Substitutions in a nanobody against an archaeal PfkB domain protein

The target is the carbohydrate kinase PfkB domain-containing protein from Euryarchaeota archaeon.

Target sequence: MAQAKRFLRVASTEGLLRFTAVVVATLGPRGSAIYSRDGKIRIPRVPPKRVVDVTGAGDAYRAGFYAGLSRGLDLRRCGILGSSVASFVVEAPGTQTHLPTWAQALSRARKFASF

Starting nanobody (numbered sequentially along the chain, like the target): QVQLVESGGGLVQAGGSLRLSCAVSGRTSSIIAAGWFRQAPGKEREFVATILWSGGNTLYADSVKGRFTISRDTAKNMVFLQMNSLKIEDTALYYCAVLNPALVAFVADPSAYQYWGQGTQVTVSS

Modelled complex:
């Protein structure tokens, strides 16, 4: 407890970027960008078959991103998975009513990187 | 504790400009990013722009890119939003917000932000 509080207190404004290791910006039709200490990574938009309802696209992106992280994938692949999951969710009305299976998410993601 | 107070909202004709300001006070040494969100009646709070405090990188929603400019003054702990070429659809309550420290932060997600101002109304008329 004291070590964590001391660690956070020592982190100056410049040093607080060390605690936020990754900043993700989802940009809708323009895809997304990932910022880290190693620089900026531009993530392409994984195209949906059609856009019916964008509600829940952000939640879908986050779910795919974290699924990639939990599997030890690099940041670029995590972003592509996030975009892939979102691409399915926007094809139907409502939130989380049309979540892809892992195999479905990978099938679209593989057009942009090896998985 | 961090407090945010927005100002600069008002009524403006389409095609006009406004400059919003956000004064950040309290424990400001921990700011890592700050941003603007907006909420129109009957709609969800929408990402507008964010700026990384240390490096100054800026991020914009597609709907405002090229028209709006976010900036900050780290010495005065101020965040600004210059809004040009305003459209009727820009009408909303505009909020300033400060990002939570986290391992991964999704800046377009309002849940990534810990501290919020009360909002300032921007109304664009034809």
């Amino acid at each position: 407890m004291a070590q964590a509080k001391r660690f956070l207190r020592v982190a100056s404004t410049e040093g607080l970027l060390r605690f936020t290791a990754v900043v993700v910006a989802t940009l809708g039709p323009r895809g997304s960008a990932i910022y880290s200490r190693d620089g900026k990574i531009r993530i392409p938009r994984v195209p949906p078959k059609r856009v019916v309802d964008v509600t829940g696209a952000g939640d879908a992106y986050r779910a795919g991103f974290y699924a990639g992280l939990s599997r030890g994938l690099d940041l670029r692949r995590c972003g592509i998975l996030g975009s892939s999951v979102a691409s399915f969710v926007v094809e139907a009305p409502g939130t989380q009513t049309h979540l892809p299976t892992w195999a479905q998410a990978l099938s679209r993601a593989r057009k942009f990187a090896s998985f | 504790q961090v407090q945010l107070v927005e100002s600069g909202g008002g009524l403006v004709q389409a095609g006009g400009s406004l400059r919003l300001s956000c004064a950040v006070s309290g424990r400001t040494s921990s700011i890592i990013a700050a941003g603007w969100f907006r909420q129109a009646p009957g709609k969800e709070r929408e990402f507008v722009a964010t700026i990384l405090w240390s490096g100054g990188n800026t991020l914009y929603a597609d709907s405002v890119k090229g028209r709006f400019t976010i900036s900050r003054d780290t010495a005065k702990n101020m965040v600004f939003l210059q809004m040009n070429s305003l459209k009727i659809e820009d009408t909303a309550l505009y909020y300033c917000a400060v990002l939570n420290p986290a391992l991964v932060a999704f800046v377009a997600d309002p849940s990534a932000y810990q501290y919020w101002g009360q909002g300032t109304q921007v109304t664009v008329s034809s």

All structures and effects described here are computational predictions, assessed at the binding interface rather than measured.

1. The first candidate combines S30->D in CDR1, L52->K and W53->H in CDR2, and F106->P in CDR3. It greatly underperforms the starting design in silico, and the start remains the baseline. No reliable binding pose emerges. Of the replaced residues, only F106 has substantial contacts, resting against target V24 and the helical residues Y61, R62, F65 and Y66. Losing that aromatic ring is a plausible cause, though it is not isolated.

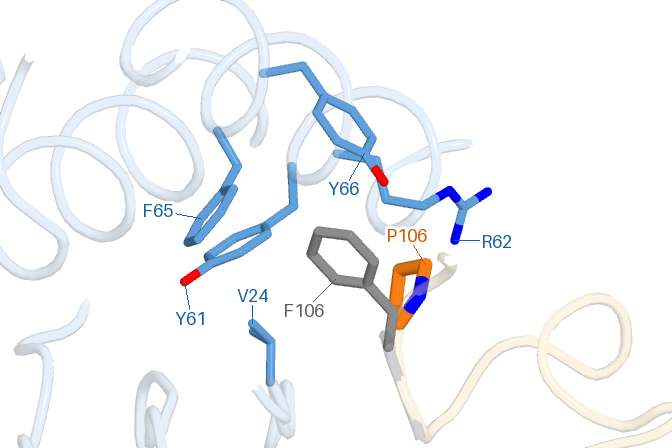
F106->P overlaid on the baseline pose, with the old side chain gray, the new one orange, and target V24, Y61, R62, F65 and Y66 blue. Dashes in these pictures mark polar contacts in a single prediction; the description keeps to bonds found in a majority of the models.

2. N57->D and L59->V in CDR2 accompany L103->T and A105->G in CDR3. The predicted effect is strongly positive, and all four enter the baseline. Where N57 only grazes target Y35, D57 lies against it, hydrogen bonds to it and forms a salt bridge with target K40. V59 trades the leucine's packing on target A25 and Y35 for light contact with A25, T26 and L27. T103 gains contact with target L16 while keeping backbone hydrogen bonds to A21 and V22, and G105 keeps those to target V22 and V24. The pose shifts: binder I32 and L99 reach target V23, and binder P101 reaches target A21. Meanwhile, framework residues D62 and K65 leave target R30, and binder D109 loosens from target R62. No single substitution can take the credit.

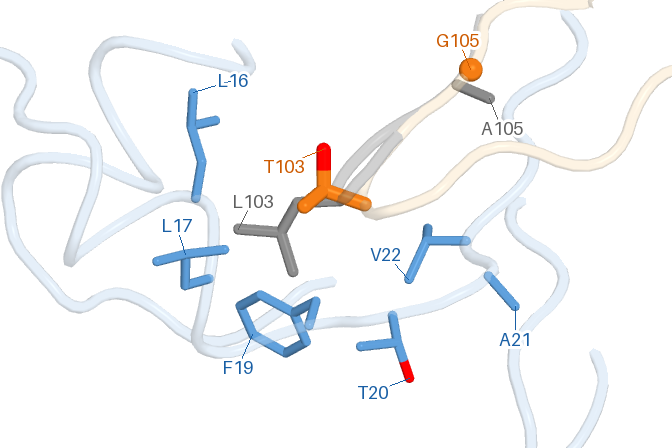
L103->T and A105->G beside target L16, L17, F19, T20, A21 and V22.

3. With D57->N, T103->S and F106->L, the candidate underperforms by a wide margin in silico and cannot be placed confidently on the target. Asparagine lacks the charge that pairs with target K40, serine drops a methyl group from the residue touching target L16, and leucine offers the target helix no aromatic ring. Any of these losses could contribute.

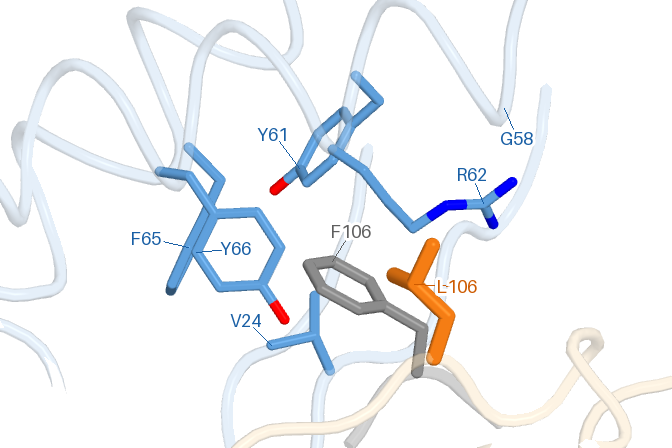
F106->L overlaid on the baseline pose, among target V24, Y61, R62, F65 and Y66.

4. S29->F in CDR1 has a positive predicted effect and joins the baseline. Neither serine nor phenylalanine makes a persistent contact with the target, so the contacts do not explain the gain.

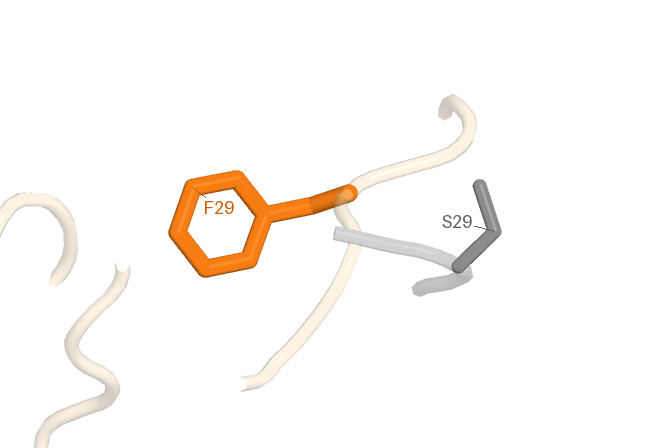
S29->F, with the earlier binder overlaid on the candidate's pose and no target residue near enough to draw.

5. The candidate carrying only D109->N, in CDR3, underperforms in silico, so D109 stays. Both side chains merely brush target R62. Elsewhere, binder P101 and T103 lose their backbone hydrogen bonds to target A21, and binder V104 comes away from target V22. This suggests that, in this sequence background, the substitution alters how CDR3 sits.

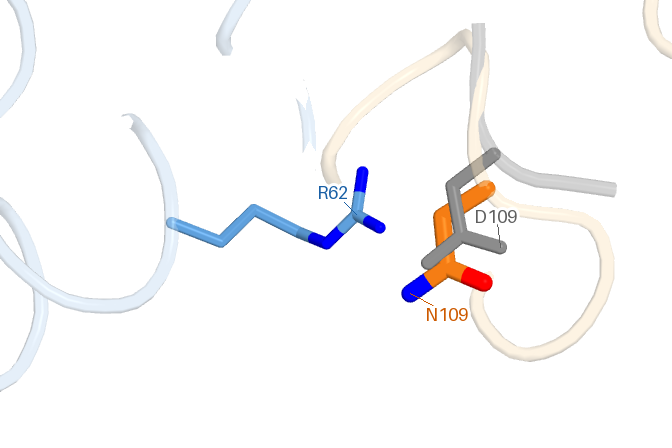
D109->N next to target R62.

6. For T103->I, the predicted effect is strongly negative. Isoleucine contacts target L17 instead of L16, and keeps the backbone bond to V22 but not to A21. Binder P101 also loses its bond to target A21, and binder V104 its packing on target V22. The larger, nonpolar side chain may pull the loop out of alignment.

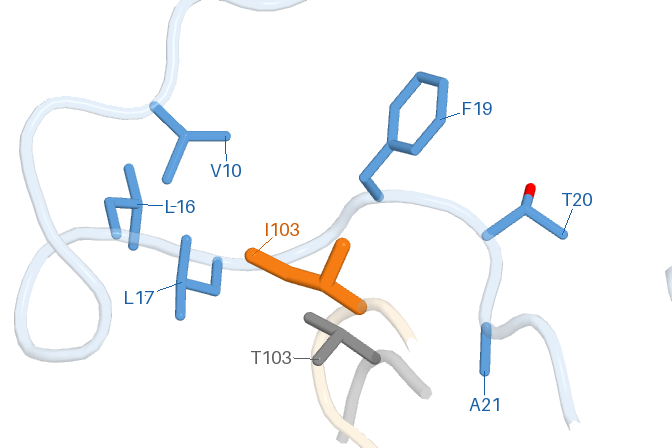
T103->I with target V10, L16, L17, F19, T20 and A21.

7. The L52->S candidate underperforms heavily in silico. In the baseline, this CDR2 leucine rests against target Y35, whereas with serine no dependable pose is found. A small polar group probably cannot replace the hydrophobic surface that leucine presents to the tyrosine.

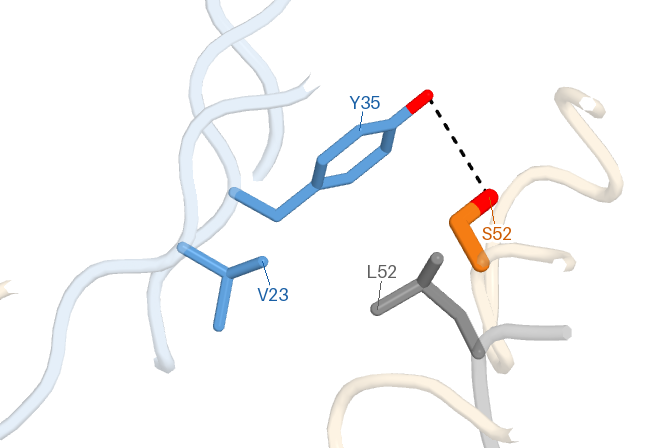
L52->S near target V23 and Y35.

8. I32->K and A33->M in CDR1 are combined with V59->L and T103->P. Their predicted effect is large and negative, and the binding pose is uncertain. In the baseline, A33 has no lasting contact, while I32 covers target V23 and V59 now sits against target A25 and L27. Lysine would bring charge to a nonpolar contact, and proline, lacking a backbone NH, could disrupt the bonding of position 103 to target A21 and V22. These possibilities cannot be separated.

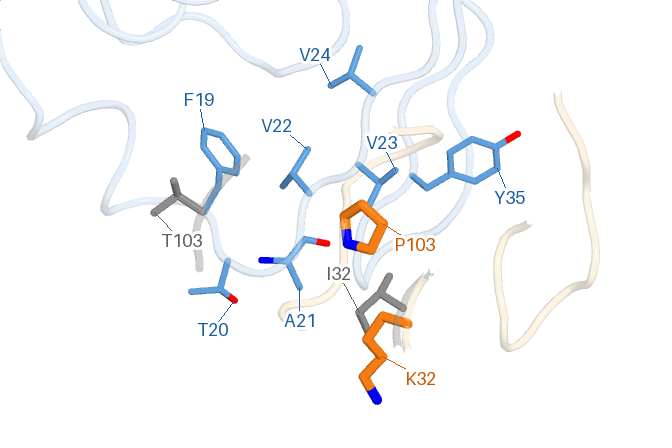
T103->P and I32->K overlaid on the baseline pose, with target F19 through V24 and Y35.

9. Next come L52->E, L99->I, T103->E and F106->K together. In silico, this candidate greatly underperforms, with no convincing pose. L99 only skims target V23, but the other substitutions put charges on residues that pack against target Y35, L16 and the aromatic-rich helix. The cost of burying those charges is a likely contributor.

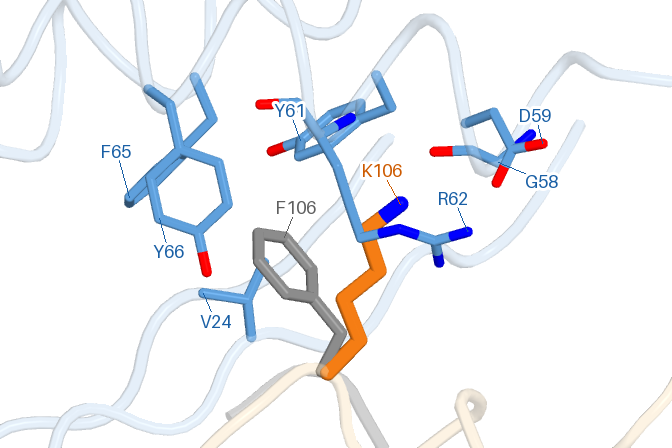
F106->K overlaid on the baseline pose, near target V24, Y61, R62, F65 and Y66.

10. The predicted effect of L99->K in CDR3 is negative. Lysine makes fuller contact with target V23 than leucine does, but binder P101 loses its own packing there. Binder T103 also loses its contact with target L16 and its backbone bond to A21. The local gain appears to come at the expense of the adjoining loop.

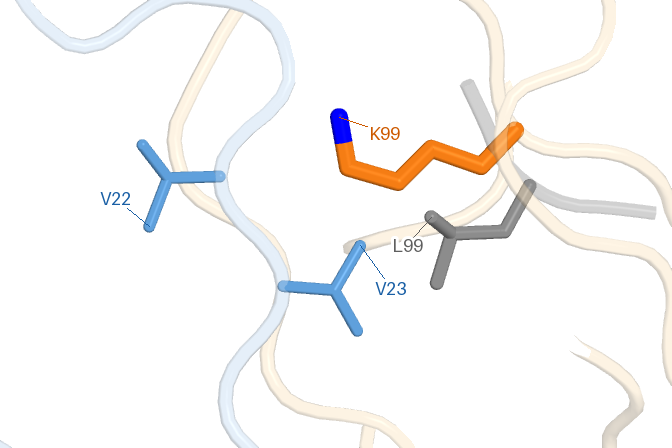
L99->K beside target V22 and V23.

11. I32->L is essentially neutral in silico, and the baseline keeps isoleucine. Leucine preserves the contact with target V23 and adds one with A21. Either aliphatic side chain seems adequate, and the extra contact brings no evident advantage.

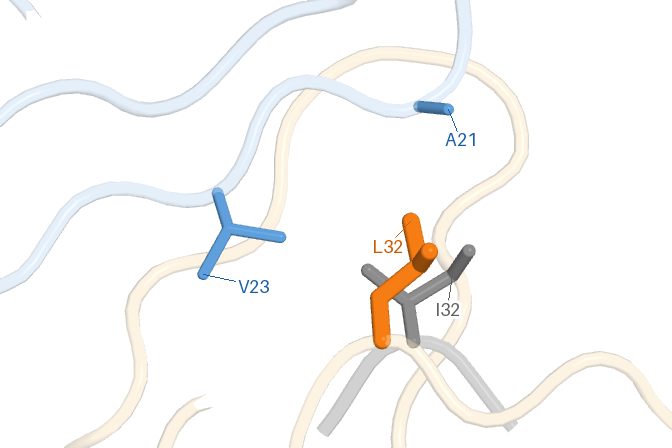
I32->L with target A21 and V23.

12. Combining L52->M, G105->V and F106->D has a strongly negative predicted effect and leaves the pose unresolved. Methionine changes the shape offered to target Y35, valine may crowd the backbone pairing with target V22 and V24, and aspartate replaces the ring against the target helix with a short, charged group. Their individual shares are unknown.

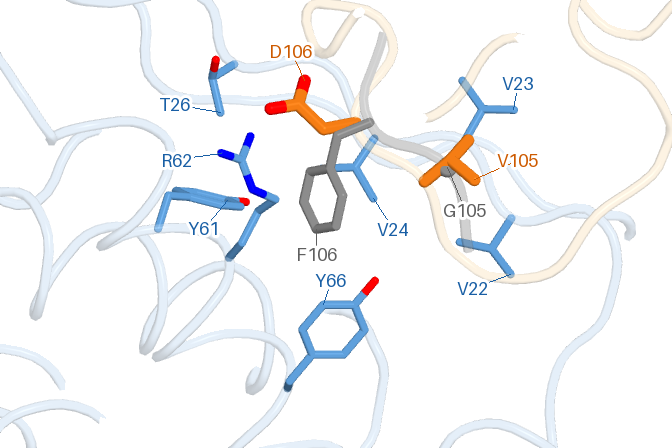
F106->D and G105->V overlaid on the baseline pose, near target V22, V23, V24, Y61, R62 and Y66.

13. With L52->E alone, the candidate underperforms severely in silico. Glutamate lies against target Y35 just as leucine does, so contact alone does not explain the result. Together with L52->S, it suggests a need for hydrophobic character here, since shielding a carboxylate from water is costly.

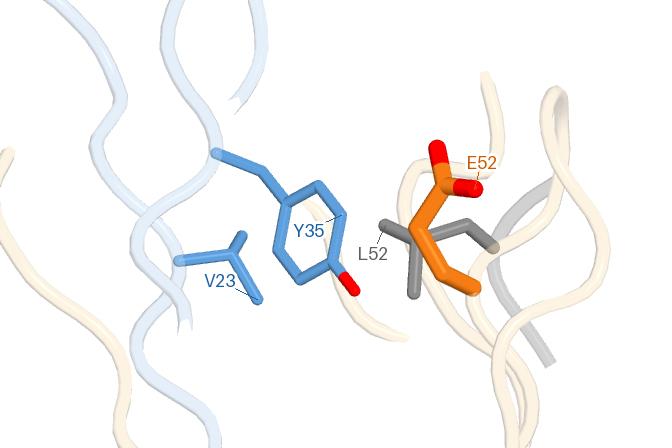
L52->E near target V23 and Y35.

14. N100->W, T103->R and V107->I all fall in CDR3. The predicted effect is negative by a wide margin. W100 loses the asparagine's faint contact with target A21. R103 reaches target L8 instead of L16 and keeps its backbone bond to V22 but not A21. Binder P101 loses both its bond to target A21 and its packing on V23. I107 retains the valine's interactions with target V24 and A25 and adds V23. The lost bonds to target A21 echo T103->I, which hints at the arginine without isolating it.

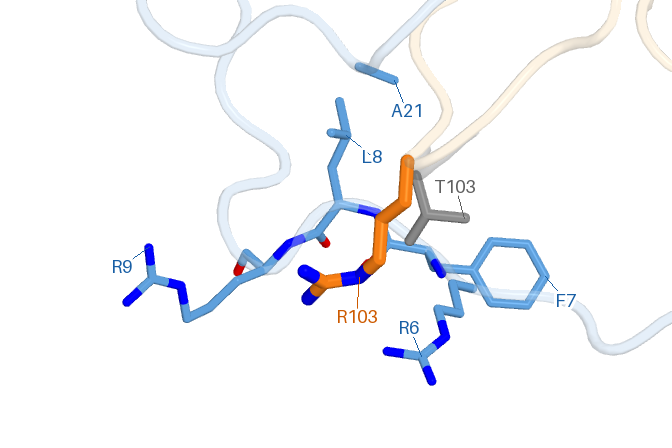
T103->R, with the earlier binder overlaid on the candidate's pose, near target R6, F7, L8, R9 and A21.

15. This candidate carries A108->G, D109->N and A112->D in CDR3. It outperforms the baseline in silico and replaces it. N109 settles against target R62, which D109 only brushes, while positions 108 and 112 have no stable target contact before or after. Because D109->N alone is unfavorable in candidate 5, its effect seems to depend on one or both companions, perhaps through the backbone freedom of glycine.

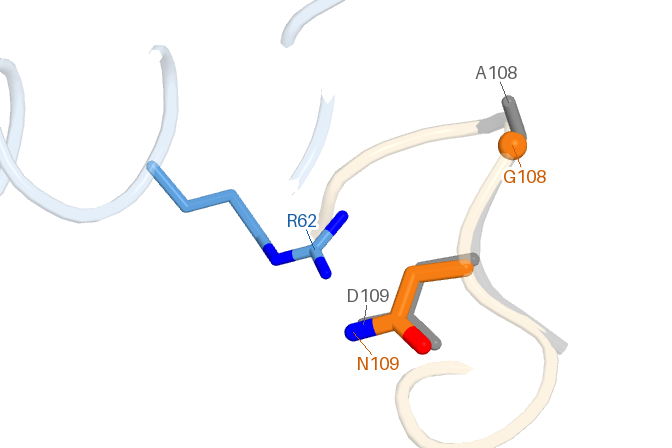
D109->N and A108->G near target R62.

16. N109->D restores the aspartate while keeping G108 and D112. The predicted effect is negative, so N109 stays. Binder D109 and D112 both form salt bridges with target R62, and binder V104 gains contact with target Y66. However, binder I32 leaves target V23, binder V59 leaves target L27, and binder P101 loses its backbone bond to target A21. The new charge pairs apparently fail to compensate for poorer seating along the target strand.

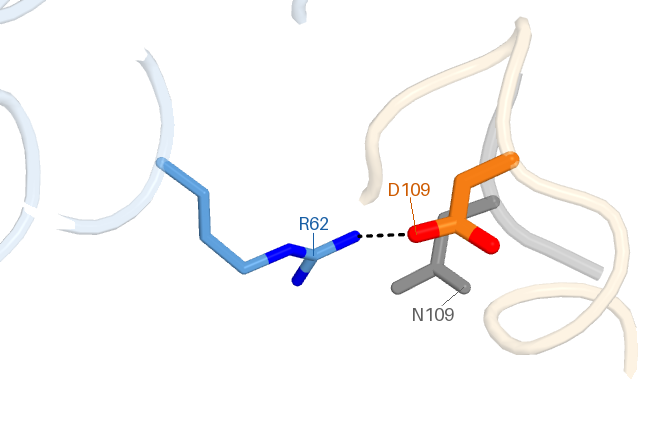
N109->D next to target R62.

The best design overall is candidate 15, which greatly outperforms the starting nanobody in silico and has a confidently predicted interface. It carries S29->F, N57->D, L59->V, L103->T, A105->G, A108->G, D109->N and A112->D.

Final sequence: QVQLVESGGGLVQAGGSLRLSCAVSGRTFSIIAAGWFRQAPGKEREFVATILWSGGDTVYADSVKGRFTISRDTAKNMVFLQMNSLKIEDTALYYCAVLNPATVGFVGNPSDYQYWGQGTQVTVSS

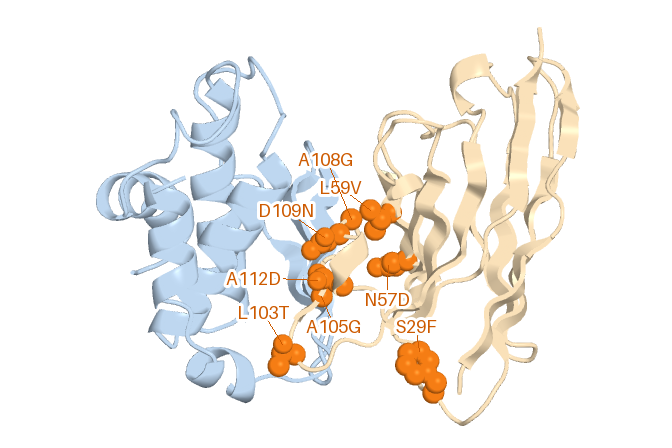
The whole final complex, with the target pale blue, the binder pale orange, and side chains that differ from the start as orange spheres.

The predictions favor a binder whose CDR3 runs alongside target A21 through V24, held by backbone hydrogen bonds from binder P101, T103, G105 and V107. Threonine suits position 103, where it also meets target L16, and isoleucine is strongly disfavored. Binder V104 and F106 supply hydrophobic side chains that span the target's strand and helix. Every candidate replacing F106 fares far worse, although each also carries other substitutions.

Around this core, the predictions favor leucine at binder position 52 against target Y35, and accept isoleucine or leucine at 32 against target V23. The favored design also pairs binder D57 with target Y35 and K40, and places binder V59 against target A25 and L27, though neither is tested alone. Asparagine at binder position 109 is preferred beside target R62 when G108 and D112 are present, and binder F29 helps without an evident contact.

The predictions argue against serine or glutamate at binder position 52, lysine at 99, and changes that disturb the backbone bonds to target A21. An added contact or salt bridge tends to be a poor trade when that backbone pairing is lost.